Side-chain changes at an antibody interface with an HTH cro/C1-type domain

The starting design is an antibody Fv that sits across helices and adjoining loops of its target, an HTH cro/C1-type domain-containing protein from Eubacteriales. All structures and binding outcomes are computed, not measured.

Target sequence: METITTGKRLKALREDRGLSQSQLAKKADINSRVLQTYEQDDRDIAGAKLKTLLKVCVALECRLEDIVTDDETLALIAAYNRR

Starting design: VH: QVQLPESGPRLVKPSETLSLTCSVSGESISNSLANWTWIRQHPGKGLEWIGNIRYAGNAYYSPSLKTRLTISIDTSKNQFYLRLNSATAADTAVYYCARQRLVFLEIYGYAHIMDVWGQGTTVTVSS VL: DIVMTQSPLSLPVTPGEPASISCRSSQSLLDDDGVNRLDWYLQKPGQSPQLLIYLASVRASGVPDRFSGSGSGTYFTLKISRVEAEDVGVYYCMQSIDLLRTFGQGTKVEIK

Structure prediction before any mutation:
């Protein structure tokens, strides 16, 4: 049972790509302070507007399922990908 | 089981291009948590990290080789490639491909590990 | 470049006795979460490298508990509590704090 949060997954992906928080925010065209709140788990990025989440995933070269931790949402992502 | 066989010419003449292929089997190369990596080992020496590539095509190179080095990927063939231009005897080595994988951990948060390696292929640069 | 320096470079051992290998880095490997980004690999004769220890002290899957890693910052140690014949090979430390990965020179462990 893995309990890593969406914020920690986001940070892990950002660091794997060699990006600072400000570099990721610039690349994703999102507010740097908002990104900080996602990484700190003050706000769950999985609940952000779809466009915001997608902009971050594109900038990180990752998939939604790399960040999302909720089992129901992961099941919906899997079903969507099978289409 | 994931395997990473390397292939390519074993003898390269000086000034020519060293070209290698890593074929990924047992998983899709389109893995957003993987950095597909080249590492080499000179005769009687240690390991040298050369560079890597993510499935979207973003590559990162060792500064010492960057001017001669291209790493590329073909997701439709499940392969990634090494090209090293202007080869010299100093490029004689065993070349490995490896998967560097981002893993998420309960206690430590995450790690970047090279958990799968190819068998290695010897390339000799000689007249 | 982060320079990784291993000691000793050659380590003859008697089976059943302990072994210790040190690794020193030119820069701290402790990240901003307090995690040491230092890994150990073993290359057995005629084989590819294999992961032994990651994050300084975490054993990879299938690695016997006679292997342990410790250290922090710039100085790290790999210990084998009782060396077995299958433990011969070249041991490498590697830093993973920088995108440009760098290895130590290797420590050759062999039966004397």
């Amino acid at each position: 049972m893995e309990t890593i949060t969406t914020g920690k997954r986001l940070k892990a992906l950002r660091e794997d790509r060699g990006l600072s928080q400000s570099q990721l925010a610039k690349k994703a065209d999102i507010n740097s302070r908002v990104l900080q709140t996602y990484e700190q788990d003050d706000r769950d990025i999985a609940g952000a507007k779809l466009k915001t989440l997608l902009k971050v995933c594109v900038a990180l070269e990752c998939r939604l399922e790399d960040i999302v931790t909720d089992d129901e949402t992961l099941a919906l992502i899997a079903a969507y990908n099978r289409r | 089981q994931v395997q990473l066989p390397e292939s390519g010419p074993r003898l390269v003449k000086p000034s020519e291009t060293l070209s290698l292929t890593c074929s990924v089997s047992g998983e899709s190369i389109s893995n957003s948590l993987a950095n597909w990596t080249w590492i080499r080992q000179h005769p009687g020496k240690g390991l040298e990290w050369i560079g890597n590539i993510r499935y979207a095509g973003n590559a990162y190179y060792s500064p010492s080789l960057k001017t001669r080095l291209t790493i590329s990927i073909d997701t439709s063939k499940n392969q990634f490639y090494l090209r090293l231009n202007s080869a010299t005897a100093a490029d004689t080595a065993v070349y490995y491909c490896a998967r560097q994988r981002l893993v998420f951990l309960e206690i430590y948060g995450y790690a970047h590990i090279m958990d799968v390696w190819g068998q290695g292929t010897t390339v000799t640069v000689s007249s | 470049d982060i320079v990784m320096t291993q000691s000793p470079l050659s380590l003859p051992v008697t089976p059943g006795e302990p072994a210790s290998i040190s690794c020193r880095s030119s820069q701290s490997l402790l990240d901003d979460d307090g995690v040491n980004r230092l890994d150990w690999y073993l290359q057995k004769p005629g084989q590819s490298p294999q992961l032994l220890i990651y994050l300084a002290s975490v054993r990879a899957s299938g690695v016997p508990d006679r292997f342990s890693g410790s250290g922090s910052g710039t100085y790290f140690t790999l210990k084998i509590s009782r060396v077995e014949a299958e433990d011969v090979g070249v041991y490498y430390c590697m830093q993973s704090i920088d995108l440009l990965r760098t290895f130590g020179q290797g420590t050759k462990v062999e039966i004397k």

Numbering is sequential along each chain. Binder residues are marked VH or VL, and unmarked residues belong to the target. VH Ser32 hydrogen-bonds to Asp66 and, through the backbone, to Arg17, while VH Asn35 bonds to Asp16. CDR-H2 faces Arg17 and Glu61. CDR-H3 lies along the helix bearing Arg9, Ala12 and Leu13, and VL Asp32 and VL Asp33 form salt bridges with Lys11.

Trial 1 introduces VH A56T and VH N58T, which are predicted to raise affinity. In CDR-H2, VH Ala56 only grazes Glu61, and VH Asn58 hydrogen-bonds to it. Both threonines bond to Glu61 and pack against it, and VH Tyr55 gains contact with Arg63. A hydroxyl paired with a methyl group plausibly suits this carboxylate and its carbon stem. Both mutations enter the running best.

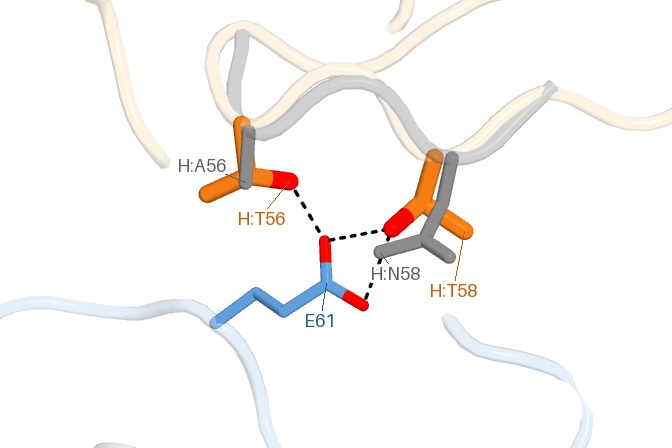
VH N58T and VH A56T beside Glu61, with old side chains in gray, new ones in orange and target residues in blue. These views use one predicted model apiece and draw its polar contacts as dashes; only those that persist from model to model count as bonds in the text.

In trial 2, with VH S30R, VH Y55D and VH F104V present, the modelled hold on the target loosens. VH Arg30 keeps the backbone bond to Arg63, and VH Asp55 trades packing on that residue for a salt bridge. VH Val104 retains Ile4 but loses Arg9 and Ala12, and VH His112 loses its bond to Asp16. The new charge pair may not repay the lost aromatic packing. The set is dropped.

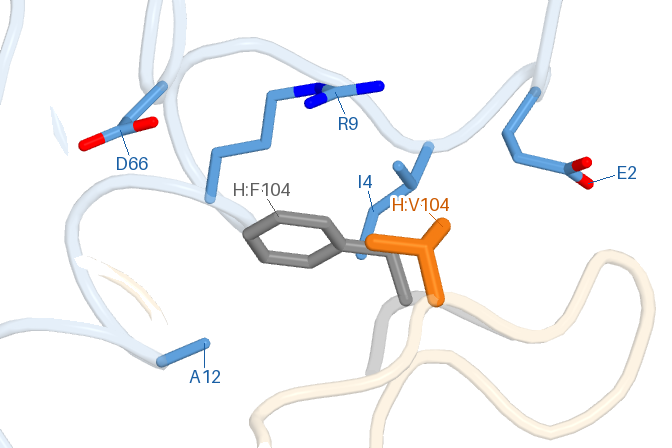
VH F104V with target Ile4, Arg9 and Ala12.

Trial 3 swaps in VH S32E, VH Y110A and VH H112R, leaving a weaker predicted binder. VH Glu32 pairs with Arg63, but puts a negative charge beside Asp66, where serine offered a hydrogen bond. VH Ala110 gives up the tyrosine's bond to Glu15 and most of its contact with Ala12. VH Arg112 packs on Asp16 without bonding to it. Any of these changes could contribute, and none is kept.

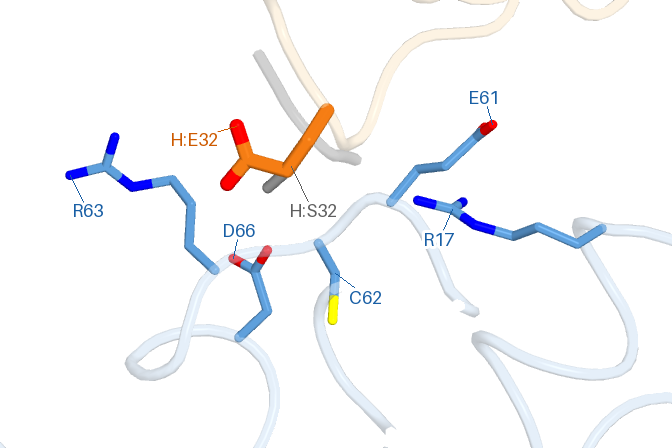
VH S32E among target Arg17, Cys62, Arg63 and Asp66.

Once VH S32V, VH E106W and VH Y110V are adopted in trial 4, the binder is expected to bind far more loosely. The complex cannot be modelled reliably, so the new contacts are unknown. Valine lacks the hydroxyls that VH Ser32 and VH Tyr110 offer to Asp66 and Glu15, and tryptophan adds bulk near Met1. These are only possible causes, and the running best stands.

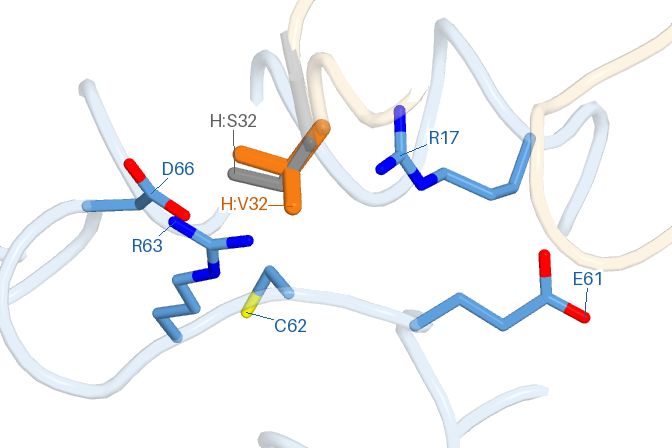
VH S32V with target Arg17, Cys62 and Asp66.

In trial 5, VH N35K and VL I97Y render the binder less potent in the prediction. VH Lys35 replaces the asparagine's hydrogen bond to Asp16 with a salt bridge, a backbone bond and packing. VL position 97 has no steady contact before or after. Elsewhere, VH Tyr55 leaves Arg63 and VL Leu99 shifts from Gly18 to Asp16. The lysine's contacts look favorable and do not explain the decline. The pair is set aside.

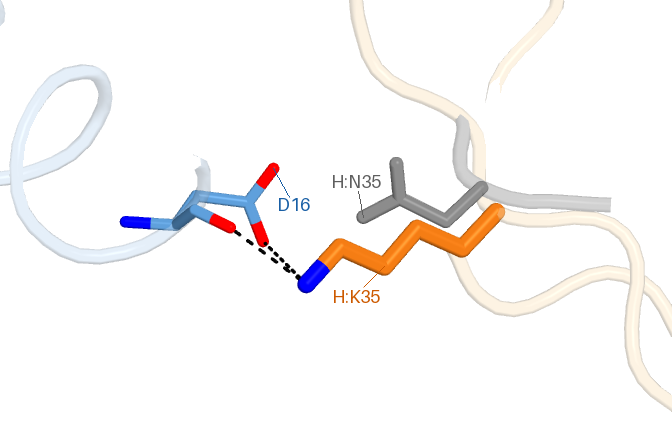
VH N35K beside target Asp16.

Should the binder carry VH R54K and VH G109F, as in trial 6, its computed affinity falls. VH Lys54 loses the arginine's salt bridge to Glu61 yet remains a positive charge near Arg17, which probably preserves a repulsion without its compensation. VH Phe109 reaches Lys8, where glycine only brushed Ile4, while VH Phe104 loses Ala12. Neither mutation is retained.

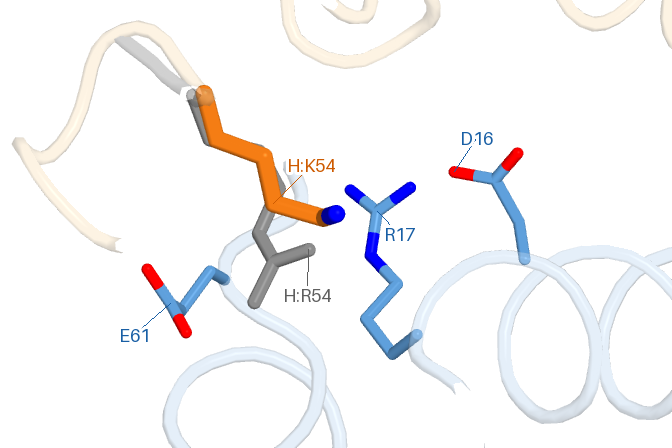
VH R54K with target Asp16, Arg17 and Glu61.

Trial 7 combines VH N35K, VH R54L and VH E106I, and the predicted hold tightens. VH Leu54 forgoes the salt bridge but packs on both Arg17 and Glu61, with no like charge facing Arg17. VH Lys35 bonds to the Asp16 backbone. VH Ile106 packs on Glu2, whereas the glutamate scarcely reached Met1, and VH Tyr60 gains packing and a backbone bond at Arg17. Relief of repulsion at VH position 54 would fit the contrast with lysine there, although no mutation is isolated. All three are carried forward.

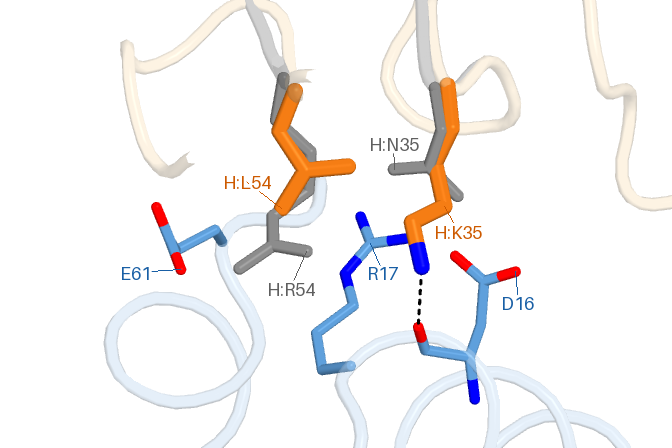
VH R54L and VH N35K with target Asp16, Arg17 and Glu61.

Swapping in VH N31W and VH F104Q in trial 8 gives a weaker modelled binder. VH Trp31, like the asparagine, makes only glancing contact with Arg63. VH Gln104 keeps Ile4 and exchanges packing on Arg9 for a hydrogen bond. VH Leu102 loses Leu13, and bonds from VH Tyr60 and VH His112 disappear. A polar side chain may suit this largely nonpolar patch less well than a ring. The running best is unchanged.

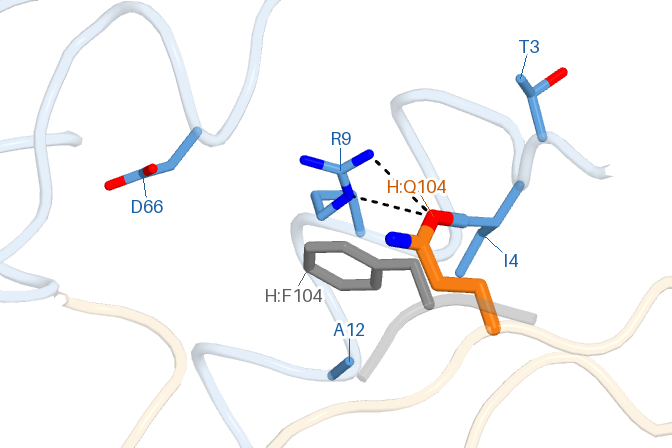
VH F104Q with target Ile4, Arg9 and Ala12.

With VH Y55W, VH T56A and VH Y60E adopted in trial 9, the binder is predicted to bind more loosely. VH Trp55 keeps the packing on Arg63 and adds a bond to the Glu61 backbone. However, VH Ala56 cannot hydrogen-bond to Glu61, and VH Glu60 loses the tyrosine's contacts with Arg17, lying at the edge of Asp16 instead. Those losses seem to outweigh the gain, and the set is discarded.

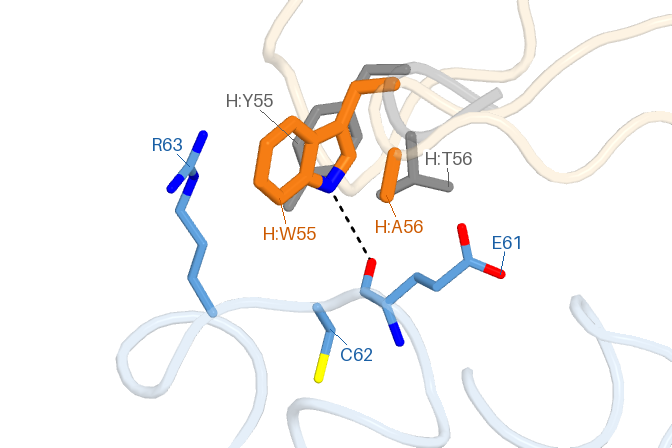
VH Y55W and VH T56A with target Glu61, Cys62 and Arg63.

Trial 10 tests VH S32L and VH T58A, which render the binder far less potent in the calculation. No dependable binding arrangement emerges. The mutations remove the hydroxyls that bond to Asp66 and Glu61, and leucine may also crowd the space that serine occupied. Their separate effects are unknown, and both are dropped.

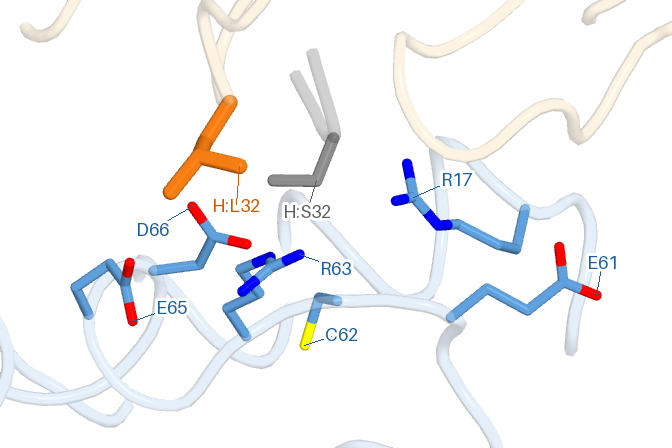
VH S32L among target Arg17, Cys62, Arg63 and Asp66.

If the binder carries VH Y110R and VL D33S, as in trial 11, its expected affinity declines. VH Arg110 still packs on Ala12 and turns the hydrogen bond with Glu15 into a salt bridge. VL Ser33, however, loses the aspartate's salt bridges to Lys8 and Lys11. Removing an acid from this basic patch is a plausible cost, though loss of the tyrosine ring may matter too. Neither is kept.

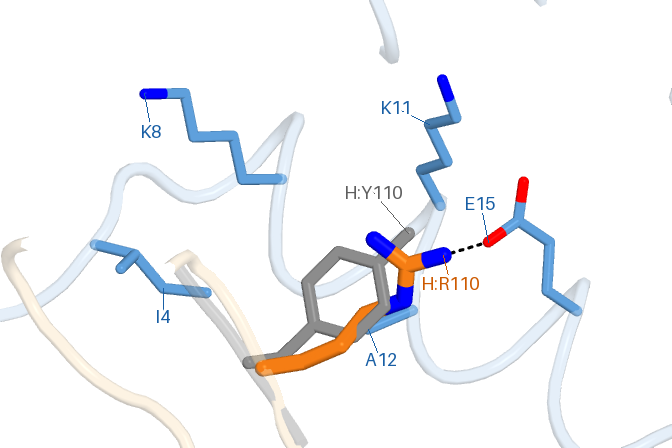
VH Y110R with target Lys11, Ala12 and Glu15.

In trial 12, VH Y55N and VH F104L loosen the computed hold. VH Asn55 loses the tyrosine's packing on Arg63, and VH Tyr60 loses its bond to the Arg17 backbone. VH Leu104 touches Ile4 and Arg9 as phenylalanine did, so the visible losses lie in CDR-H2. An arginine side chain often packs well against a ring, which asparagine cannot supply. The running best stays.

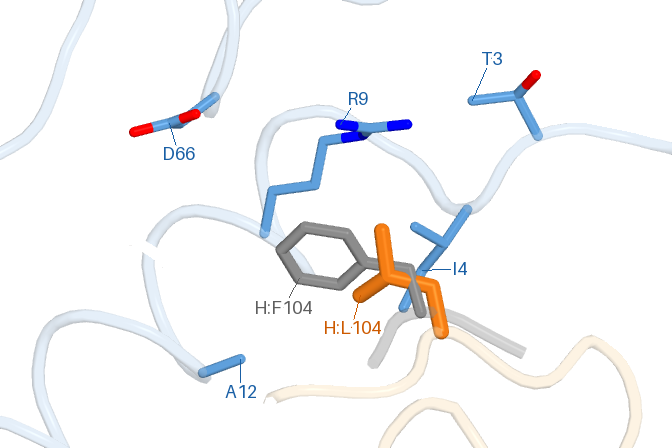
VH F104L with target Ile4, Arg9 and Ala12.

Trial 13 swaps in VH I107E, VH H112T and VL A60F, yielding a stronger predicted binder. VH position 107 and VL position 60 have no steady target contact in either form, and VH Thr112 largely gives up the histidine's bond and packing at Asp16. Meanwhile, VH Lys35 forms a salt bridge with Asp16, VH Phe104 regains Ala12 and VH Ile106 reaches Thr3. The benefit may be indirect, but the same gains appear in trial 11, so the contacts do not settle the cause. All three mutations join the running best.

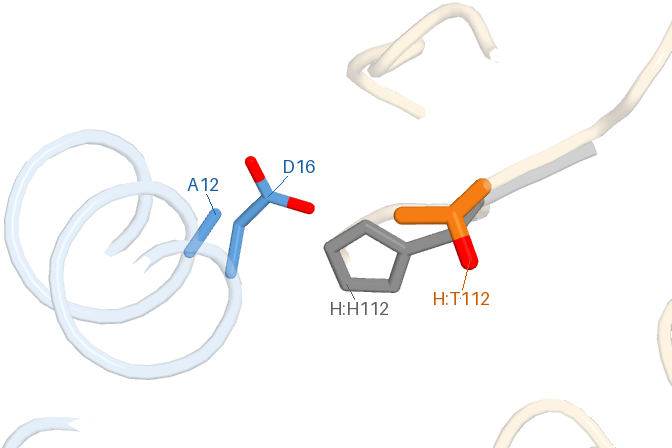
VH H112T with target Ala12 and Asp16.

Once VH V103I and VH E107I are adopted in trial 14, the binder is predicted to bind about as before. Neither CDR-H3 position engages the target steadily, although VL Leu99 gains packing on Asp16. Restoring isoleucine at VH position 107 with little effect suggests that the glutamate was not the main source of the preceding gain. The running best is retained.

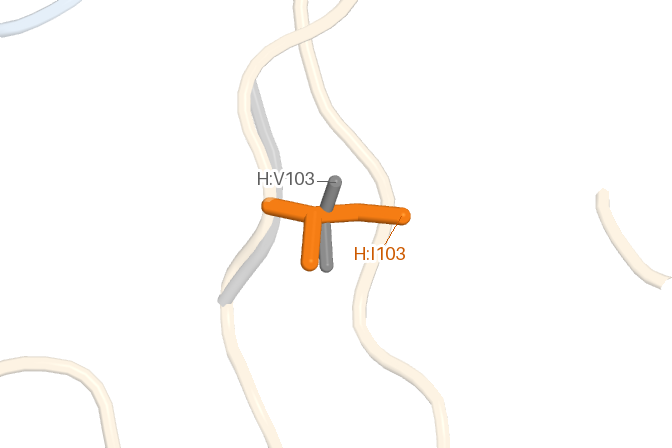
VH V103I, with no target residue close enough to be drawn.

In trial 15, VH K35R, VH T56D and VL D33A make the binder less potent in the model. VH Arg35 keeps the salt bridge to Asp16 but loses the lysine's packing and backbone bond. VH Asp56 replaces a hydrogen bond to Glu61 with a like charge, and VH Thr58 loses its own bond there. VL Ala33 gives up the salt bridge to Lys11. Poorer charge matching is a likely contributor, and the set is dropped.

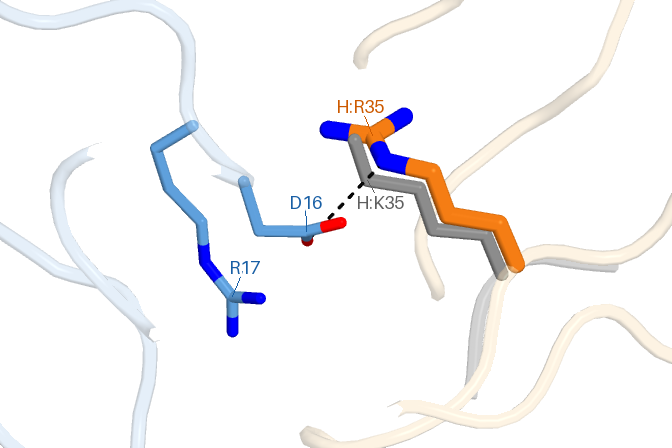
VH K35R with target Asp16 and Arg17.

Should the binder carry VH K35H, VH I106V and VL S96T, as in trial 16, its predicted affinity holds roughly steady. VH His35 hydrogen-bonds to the side chain and backbone of Asp16, apparently standing in for the lysine's salt bridge. VH Val106 keeps Glu2 and Thr3 but loses Ile4, and VL position 96 remains without steady contact. The mutations are not carried forward.

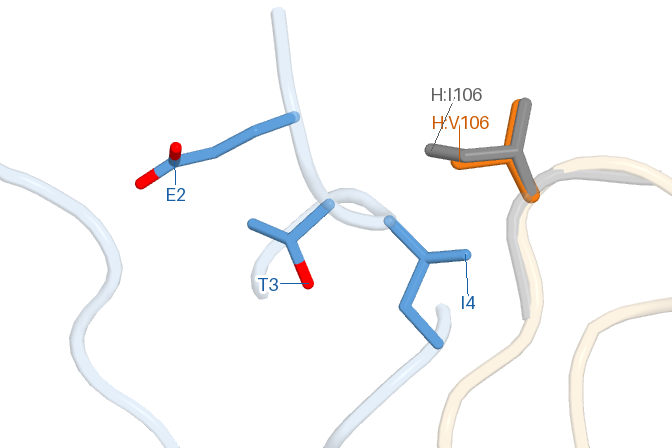
VH I106V with target Glu2, Thr3 and Ile4.

The best design overall comes from trial 13 and carries VH N35K, R54L, A56T, N58T, E106I, I107E and H112T, together with VL A60F. Its interface is modelled with confidence, and it is predicted to bind far better than the starting design.

Final design: VH: QVQLPESGPRLVKPSETLSLTCSVSGESISNSLAKWTWIRQHPGKGLEWIGNILYTGTAYYSPSLKTRLTISIDTSKNQFYLRLNSATAADTAVYYCARQRLVFLIEYGYATIMDVWGQGTTVTVSS VL: DIVMTQSPLSLPVTPGEPASISCRSSQSLLDDDGVNRLDWYLQKPGQSPQLLIYLASVRFSGVPDRFSGSGSGTYFTLKISRVEAEDVGVYYCMQSIDLLRTFGQGTKVEIK

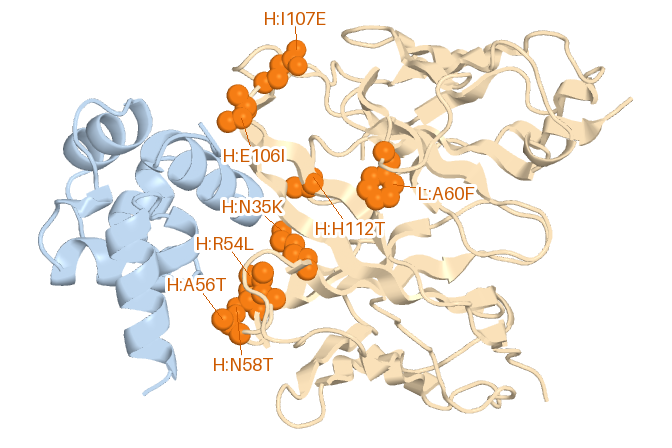
The whole final complex, with the target in pale blue, the binder in pale orange and side chains that differ from the start as orange spheres.

Because the mutations were tested in groups, preferences at single positions remain inferences. The predictions favor small hydroxyl side chains against the target's acids: serine at VH 32 for Asp66, and threonines at VH 56 and 58 for Glu61. They favor leucine at VH 54 between Arg17 and Glu61, and lysine or histidine at VH 35, reaching both the side chain and backbone of Asp16. Packing is best served by VH Tyr55 on Arg63, VH Phe104 on Ile4, Arg9 and Ala12, VH Tyr110 on Ala12 with its bond to Glu15, and isoleucine or valine at VH 106 near Glu2 and Thr3. VL Asp33 supplies the charge that complements Lys11.

The predictions argue against enlarging VH Ser32, placing an acid beside Glu61 or Asp66, leaving a positive charge at VH 54 beside Arg17, or removing the acid facing Lys11. They also disfavor giving up the interface's aromatic rings at VH 55, 104 and 110, even where a new salt bridge forms in exchange.